Scientist: The target is a PIN domain-containing protein from the DPANN group: MTSYYVDTCIYLNLWKKEVDESGNKLWESAKNFFEKAENEEAIIYYSGFLLKELIFLLTTEEYLQKKELFDSSLNFKKTILSKEEYELAKSISKANKQLSFYDVIHILLAKKTNSILVTRDRILIQLSKDYSVEARKPEDL

The starting binder is a nanobody, numbered sequentially along its chain: QVQLQESGGGLVQAGGSLRLSCAASGNDFSFNYMGWYRQAPGKEREFVAAIRKSGTSKYADSVKGRFTISRDNAKNTVYLQMNSLKPEDTAVYYCASLLFDYWGQGTQVTVSS

The predicted pose of the binder on its target:
Amino acid sequence: MTSYYVDTCIYLNLWKKEVDESGNKLWESAKNFFEKAENEEAIIYYSGFLLKELIFLLTTEEYLQKKELFDSSLNFKKTILSKEEYELAKSISKANKQLSFYDVIHILLAKKTNSILVTRDRILIQLSKDYSVEARKPEDL
Amino acid sequence: QVQLQESGGGLVQAGGSLRLSCAASGNDFSFNYMGWYRQAPGKEREFVAAIRKSGTSKYADSVKGRFTISRDNAKNTVYLQMNSLKPEDTAVYYCASLLFDYWGQGTQVTVSS
């Protein structure tokens, strides 16, 4: 059974109808991925850290509406970072300036759940390999 | 474009029953996870029930045992059978795919005492 851990930017691609500078409809690639995941009845993991990112990126009304998605859906499961994993993430982030603390957390949680990390960030895709985490863009799945 | 159209609302006496329907139309739409939501006057919209294409369902605690969600995949239609209705079930009921942000216009359910 395939499982995914989806980066915050992919949700924003979908919800904000985002298009890149070249005119590629990022929202459409995200929609197709989510439809595929739903049809497979795949599990999509999320975390409190992902929710914290959404709080800063959405209005309060938007956040509460999308939070209900996570609470009510059968496809979304919450995963929790252990204290040991939190300290590891701090150590990795200090040692590798190319990855933010939240990026490292997403890598570790994708690893913990044996999930494909779904993201558009090229640095994150490249560096996830160092932690034995497969990371892919939505359109590559 | 996907369009969602609710029907089957109306006025009913407490203890009565209603069946809501949600017909979906549009090319290339997946109905894998569909839900019913409701909003009473002056209150926030709340979850009622949801169903996967497989038939697996989930209910809000306030409606468990009284409401049944079902679907007919061949007709692209989701149903909400509402039994033992109470005045507190009075609300506008919306059919939705929350992840993709598709919503119907809503159907009024009014339960009189």

Where does it sit?

Colleague: On a mostly helical surface. The target's Phe34, Leu69, Leu74 and Phe76 offer hydrophobic contacts among charged residues such as Lys31, Glu35, Glu38 and Glu41. All structures and outcomes here are computed, and none has been checked by experiment. Each step is compared with the parent, the best design so far.

Scientist: In CDR3, the binder's Phe100 rests against the target's Lys31, Phe34, Glu35 and Glu38. Weaker or stronger with Phe100His?

Colleague: Weaker, by prediction, so the parent stays. No reliable binding pose emerges. Histidine's smaller, more polar ring probably substitutes poorly against Phe34 and the carbon stretches of those charged side chains.

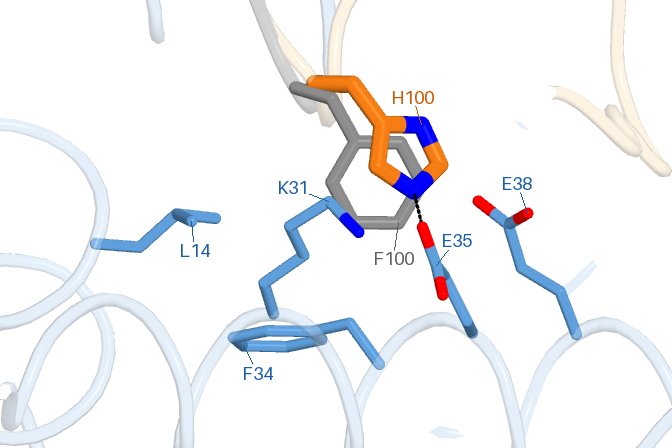
Phe100His beside the target's Leu14, Lys31, Phe34, Glu35 and Glu38, with the old side chain gray, the new orange and target residues blue. Each close-up shows one of several predicted models, with close polar atoms joined by dashes; some don't hold up in repeat predictions, and the text doesn't count them.

Scientist: Tyr33 in CDR1 hydrogen-bonds to the backbone of the target's Ser72 and Ser73 and leans on Ser73. Does Tyr33Ile strengthen binding?

Colleague: Yes, predicted binding strengthens greatly, and this becomes the parent. Isoleucine gives up those bonds and nestles against the target's Glu38, Leu74 and Asn75. A compact hydrophobic group seems to suit this spot better than a long ring with a hydroxyl.

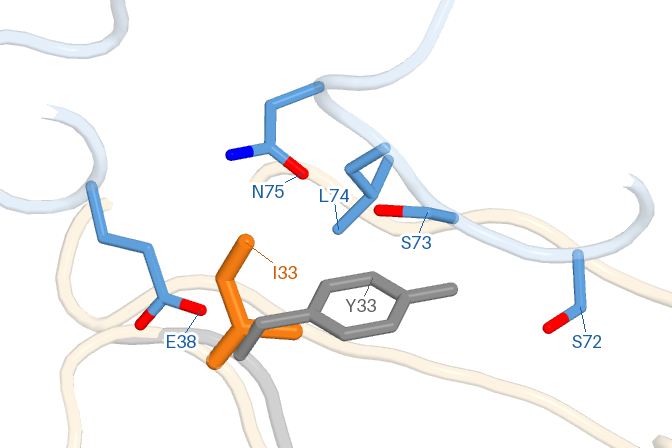
Tyr33Ile with the target's Glu38, Ser72, Ser73, Leu74 and Asn75.

Scientist: Leu98 in CDR3 lies against the target's Glu68 and Leu69. True or false: Leu98Val makes a weaker binder.

Colleague: False; modelled binding barely shifts, and we keep the parent. Valine holds on to Leu69 but lets go of Glu68, suggesting that leucine's extra reach matters little.

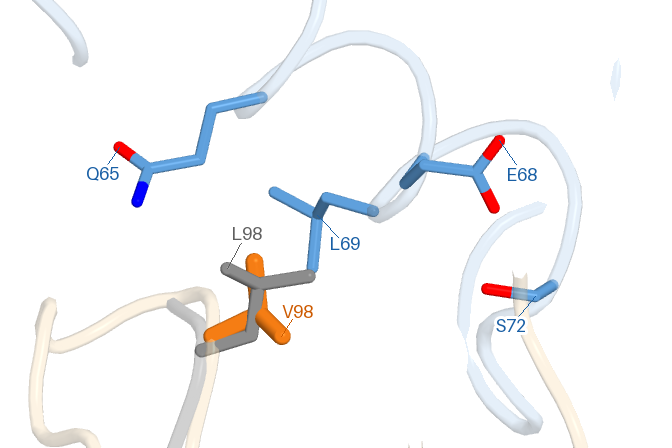
Leu98Val with the target's Gln65, Glu68, Leu69 and Ser72.

Scientist: In this parent, Phe100 touches the target's Leu14 as well as its earlier partners. Which way does Phe100Asp shift affinity?

Colleague: Sharply downward in the prediction, so it is dropped. The complex has no dependable pose. Aspartate removes the ring and would put negative charge near the target's Glu35 and Glu38, both plausible penalties.

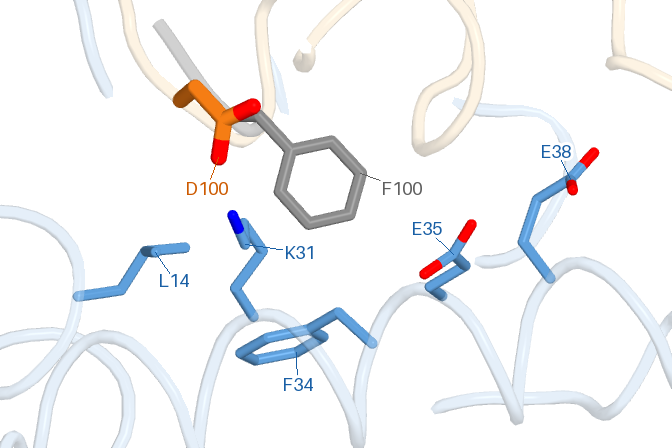
Phe100Asp with the target's Leu14, Lys31, Phe34, Glu35 and Glu38.

Scientist: Ser57 in CDR2 only grazes the target's Leu74. Weaker or stronger with Ser57His?

Colleague: Neither, as computed, and the parent stands. Histidine also just brushes Leu74, so its added bulk apparently finds little to engage.

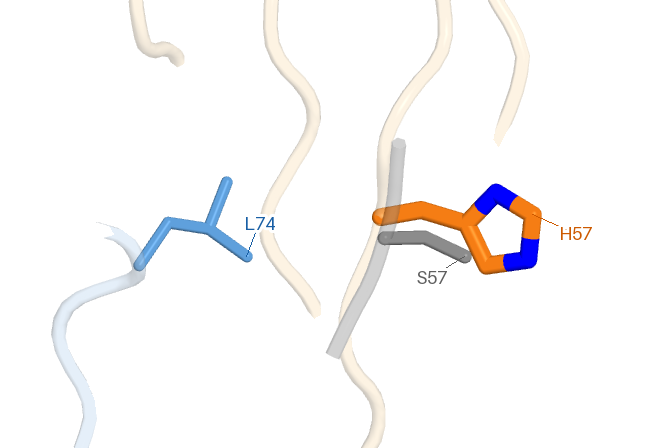
Ser57His with the target's Leu74.

Scientist: Back to Phe100, in its patch around the target's Phe34. Does Phe100Gln strengthen binding?

Colleague: No, predicted binding gets much weaker, so phenylalanine stays. Again no trustworthy pose appears. Glutamine is neutral, which suggests that losing the hydrophobic ring is damaging even without charge repulsion.

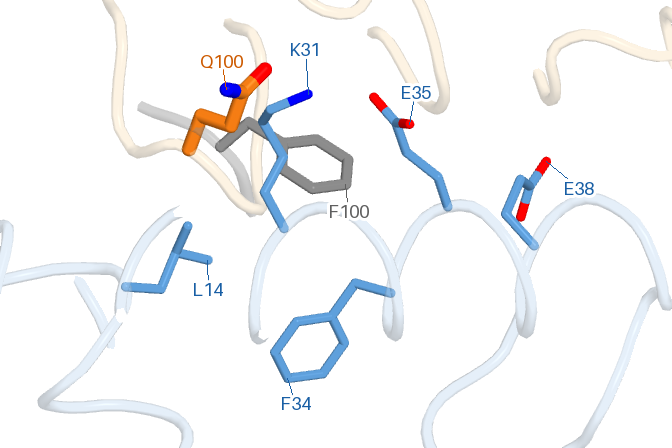
Phe100Gln with the target's Leu14, Lys31, Phe34, Glu35 and Glu38.

Scientist: Leu98 still contacts the target's Glu68 and Leu69. True or false: Leu98Pro weakens binding.

Colleague: False, it is predicted to bind more strongly and becomes the parent. Proline itself only skims the target's Lys66 and Leu69. Elsewhere, the binder's Asp28 backbone gains a hydrogen bond to Lys31 and its Ala50 meets Leu74, while its Lys58 loses a bond to the Asp71 backbone. Since shortening to valine changes little, proline's constraint on the loop backbone may be what helps.

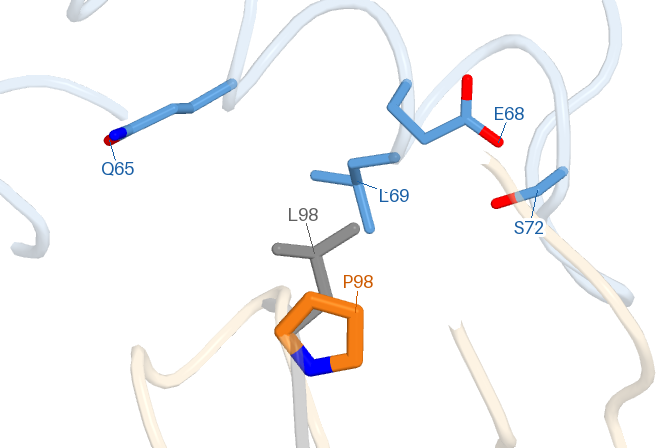
Leu98Pro with the target's Gln65, Glu68, Leu69 and Ser72.

Scientist: Arg52 in CDR2 lies along the target's Glu41 and Leu74. Predict the direction of affinity with Arg52Ile.

Colleague: Downward; affinity likely drops a long way, and arginine stays. Isoleucine touches the same residues, so the contacts don't explain it. Losing a long, positively charged group near the target's glutamates is one possibility.

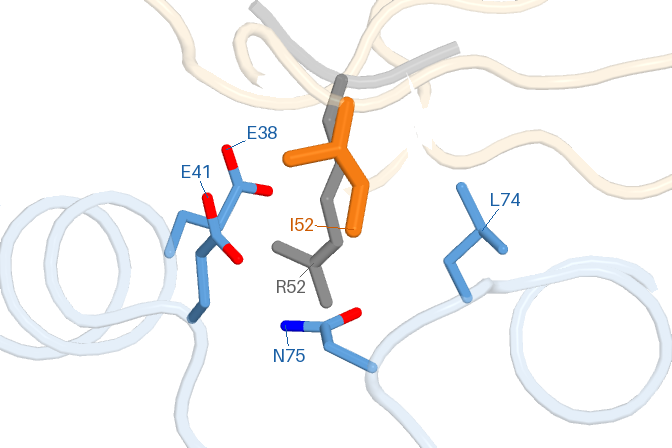
Arg52Ile with the target's Glu38, Glu41, Leu74 and Asn75.

Scientist: The binder's Met34, in CDR1, has no stable contact with the target. Weaker or stronger with Met34Leu?

Colleague: Stronger, by prediction, and it is carried forward. Leucine makes no lasting contact either, but the binder's Ser30 gains a hydrogen bond to the target's Glu35. The effect is presumably indirect, perhaps through the way CDR1 sits on the nanobody's core.

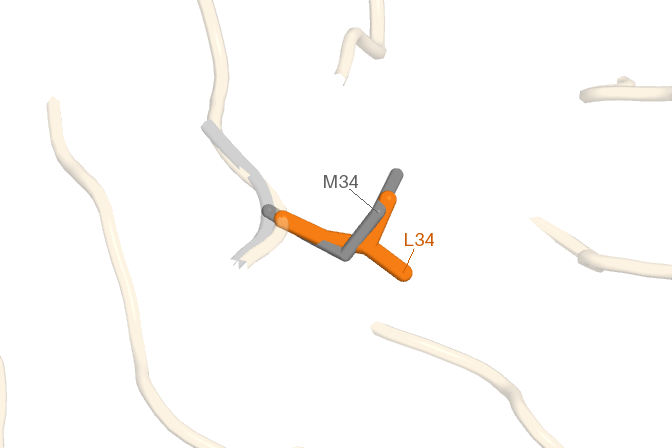
Met34Leu, with no target residue close enough to be drawn.

Scientist: Tyr102 in CDR3 makes glancing contact with the target's Lys31. Does Tyr102Arg strengthen binding?

Colleague: No, modelled binding gets weaker, so the parent is unchanged. Arginine lands near the target's Lys17, a like charge, and the binder's Ser30 loses its bonds to Glu35. Either could contribute.

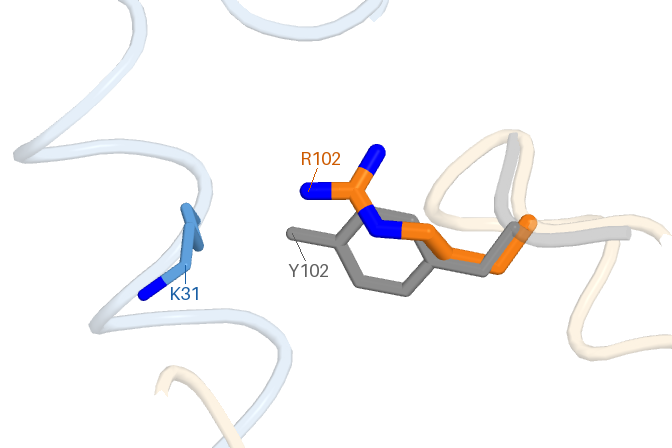
Tyr102Arg with the target's Lys31.

Scientist: Ser30 in CDR1 hydrogen-bonds to the target's Glu35 through backbone and side chain. True or false: Ser30His makes a weaker binder.

Colleague: True, it is predicted to be weaker, and serine stays. Histidine has no settled contact, and the binder's Asn32 comes away from the target's Asn39. A small hydroxyl probably fits beside the carboxylate where a ring cannot.

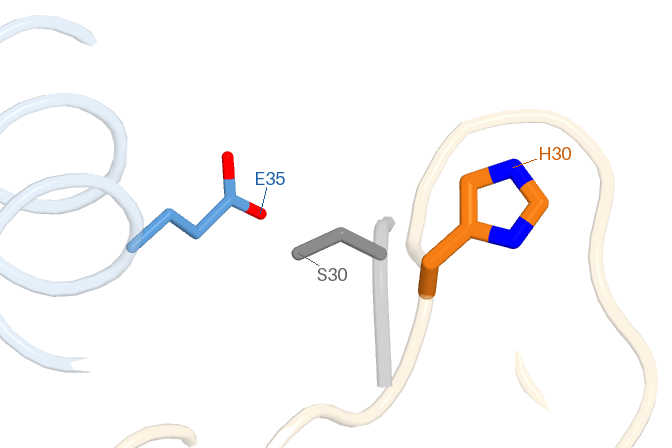
Ser30His with the target's Glu35.

Scientist: Phe100 still spans the target's Leu14, Lys31, Phe34, Glu35 and Glu38. Which way does Phe100Leu shift affinity?

Colleague: Steeply downward in the prediction, so it is set aside. Leucine retains only Glu35. The binder's Tyr102 picks up Lys31, but its Asp28 and Ser30 lose their hydrogen bonds to the target. Hydrophobicity alone seems insufficient; the patch appears to need a broad, flat, nonpolar ring.

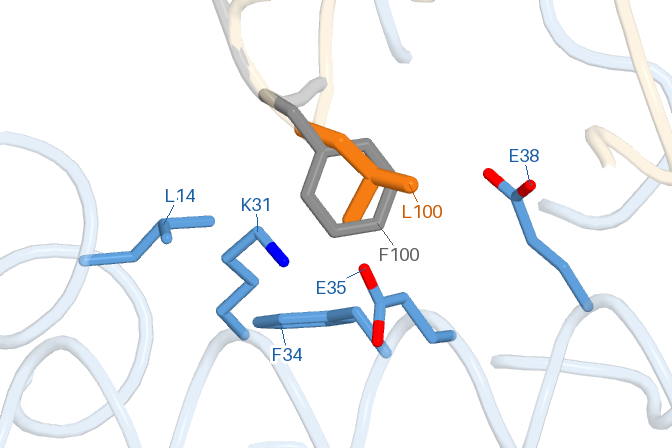
Phe100Leu with the target's Leu14, Lys31, Phe34, Glu35 and Glu38.

Scientist: Return to Tyr102, at the fringe of the target's Lys31. Weaker or stronger with Tyr102Asp?

Colleague: Weaker, as computed, and the parent holds. Aspartate finds no steady partner, and the binder's Phe29 and Ser30 lose hold of the target's Glu35. Both charges fare worse here, so repulsion from Lys17 is unlikely to be the whole story. Tyrosine may help keep CDR1 in position.

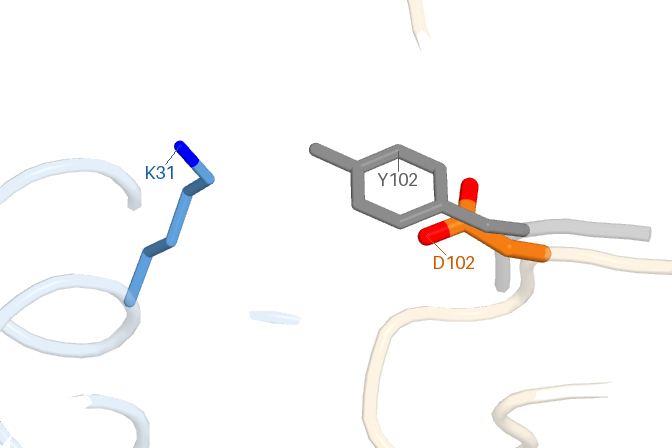
Tyr102Asp with the target's Lys31.

Scientist: Ser57 remains in light contact with the target's Leu74. Does Ser57Asn strengthen binding?

Colleague: No, predicted binding stays about the same, and we keep serine. Asparagine, like histidine, merely grazes Leu74, as would suit a tolerant position at the rim.

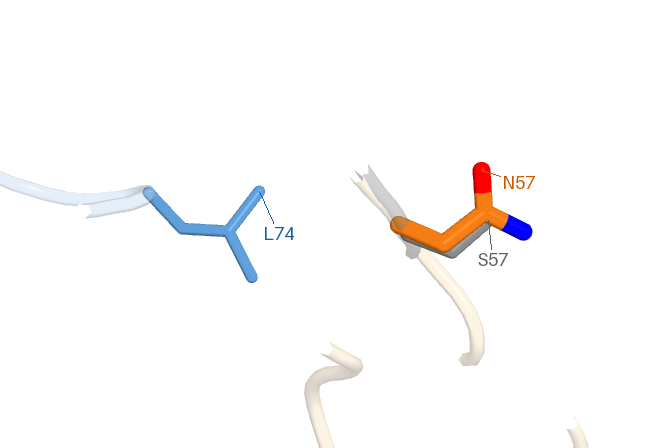
Ser57Asn with the target's Leu74.

Scientist: Arg52 now hydrogen-bonds to the backbone of the target's Glu38, besides touching Glu41 and Leu74. True or false: Arg52Lys weakens binding.

Colleague: True, modelled binding becomes far weaker, so it is not kept. Lysine touches only Leu74, and the binder's Ser30 and Asn32 lose contacts with Glu35 and Asn39, respectively. Positive charge is apparently not enough. Arginine's reach and its flat, hydrogen-bonding guanidinium group probably matter.

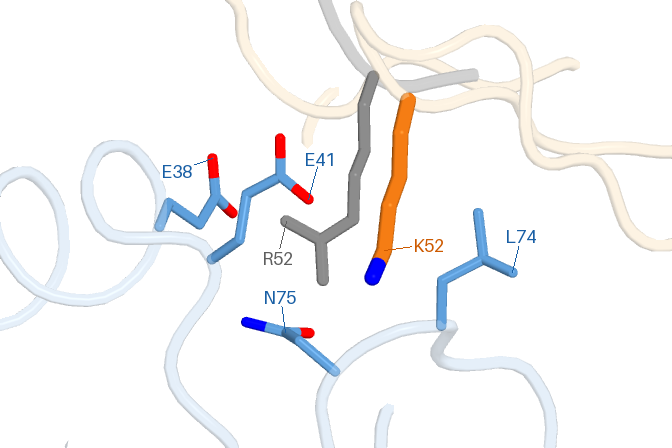
Arg52Lys with the target's Glu38, Glu41, Leu74 and Asn75.

Scientist: From that same arginine, against the target's Glu38, Glu41 and Leu74, which way does Arg52Asn shift affinity?

Colleague: Downward; affinity likely falls a great deal, and the parent stays. Asparagine keeps only Leu74. The binder's Asp28 and Ser30 lose hydrogen bonds, which new ones from its Asn32 and Tyr37 do not seem to offset. Like isoleucine and lysine, asparagine lacks the guanidinium group, the likeliest common cause.

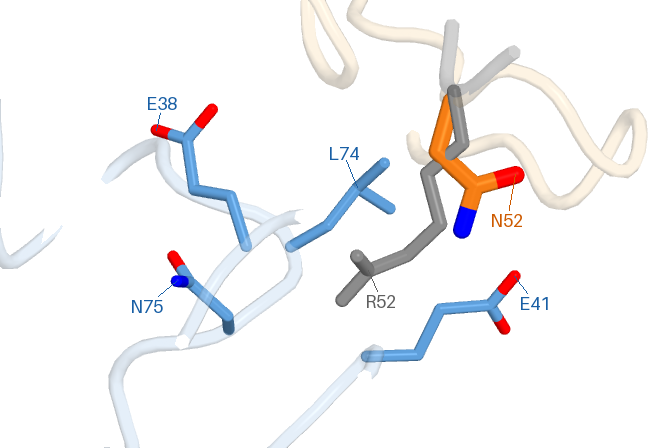
Arg52Asn with the target's Glu38, Glu41, Leu74 and Asn75.

Scientist: Which design comes out best overall?

Colleague: The one carrying Tyr33Ile, Leu98Pro and Met34Leu. It is predicted to bind far better than the start, with a confidently modelled interface: QVQLQESGGGLVQAGGSLRLSCAASGNDFSFNILGWYRQAPGKEREFVAAIRKSGTSKYADSVKGRFTISRDNAKNTVYLQMNSLKPEDTAVYYCASPLFDYWGQGTQVTVSS

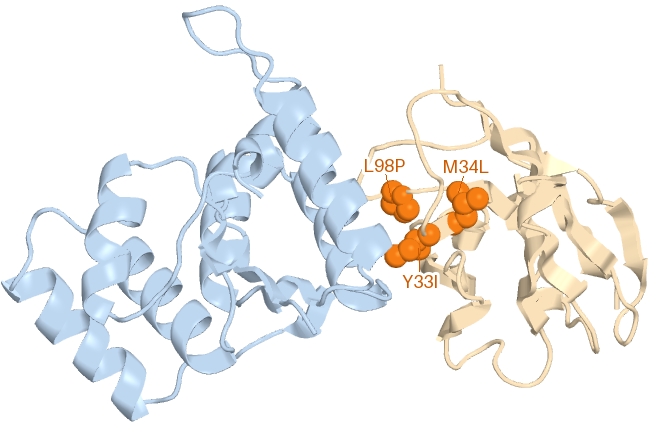
The whole final complex, target pale blue and binder pale orange, with side chains that differ from the start as orange spheres.

Scientist: So what does this target want from a binder?

Colleague: The predictions favor phenylalanine at binder position 100, covering the patch around the target's Phe34, and arginine at 52, reaching Glu38, Glu41 and Leu74. They favor compact, hydrophobic isoleucine at 33 against Glu38 and Leu74, and a small hydroxyl at 30 for Glu35. The binder's Leu99 sits against the target's Leu14, Phe34, Leu69 and Phe76, with a backbone bond to Trp15, though no substitution tests it.

They also favor residues with little or no direct contact: proline at 98, leucine at 34 and tyrosine at 102, perhaps for shaping the loops. Position 57 tolerates the polar replacements tried. The changes they disfavor are polar or nonaromatic residues at 100, replacing Arg52 even with lysine, a bulky ring at 30, and either charge at 102.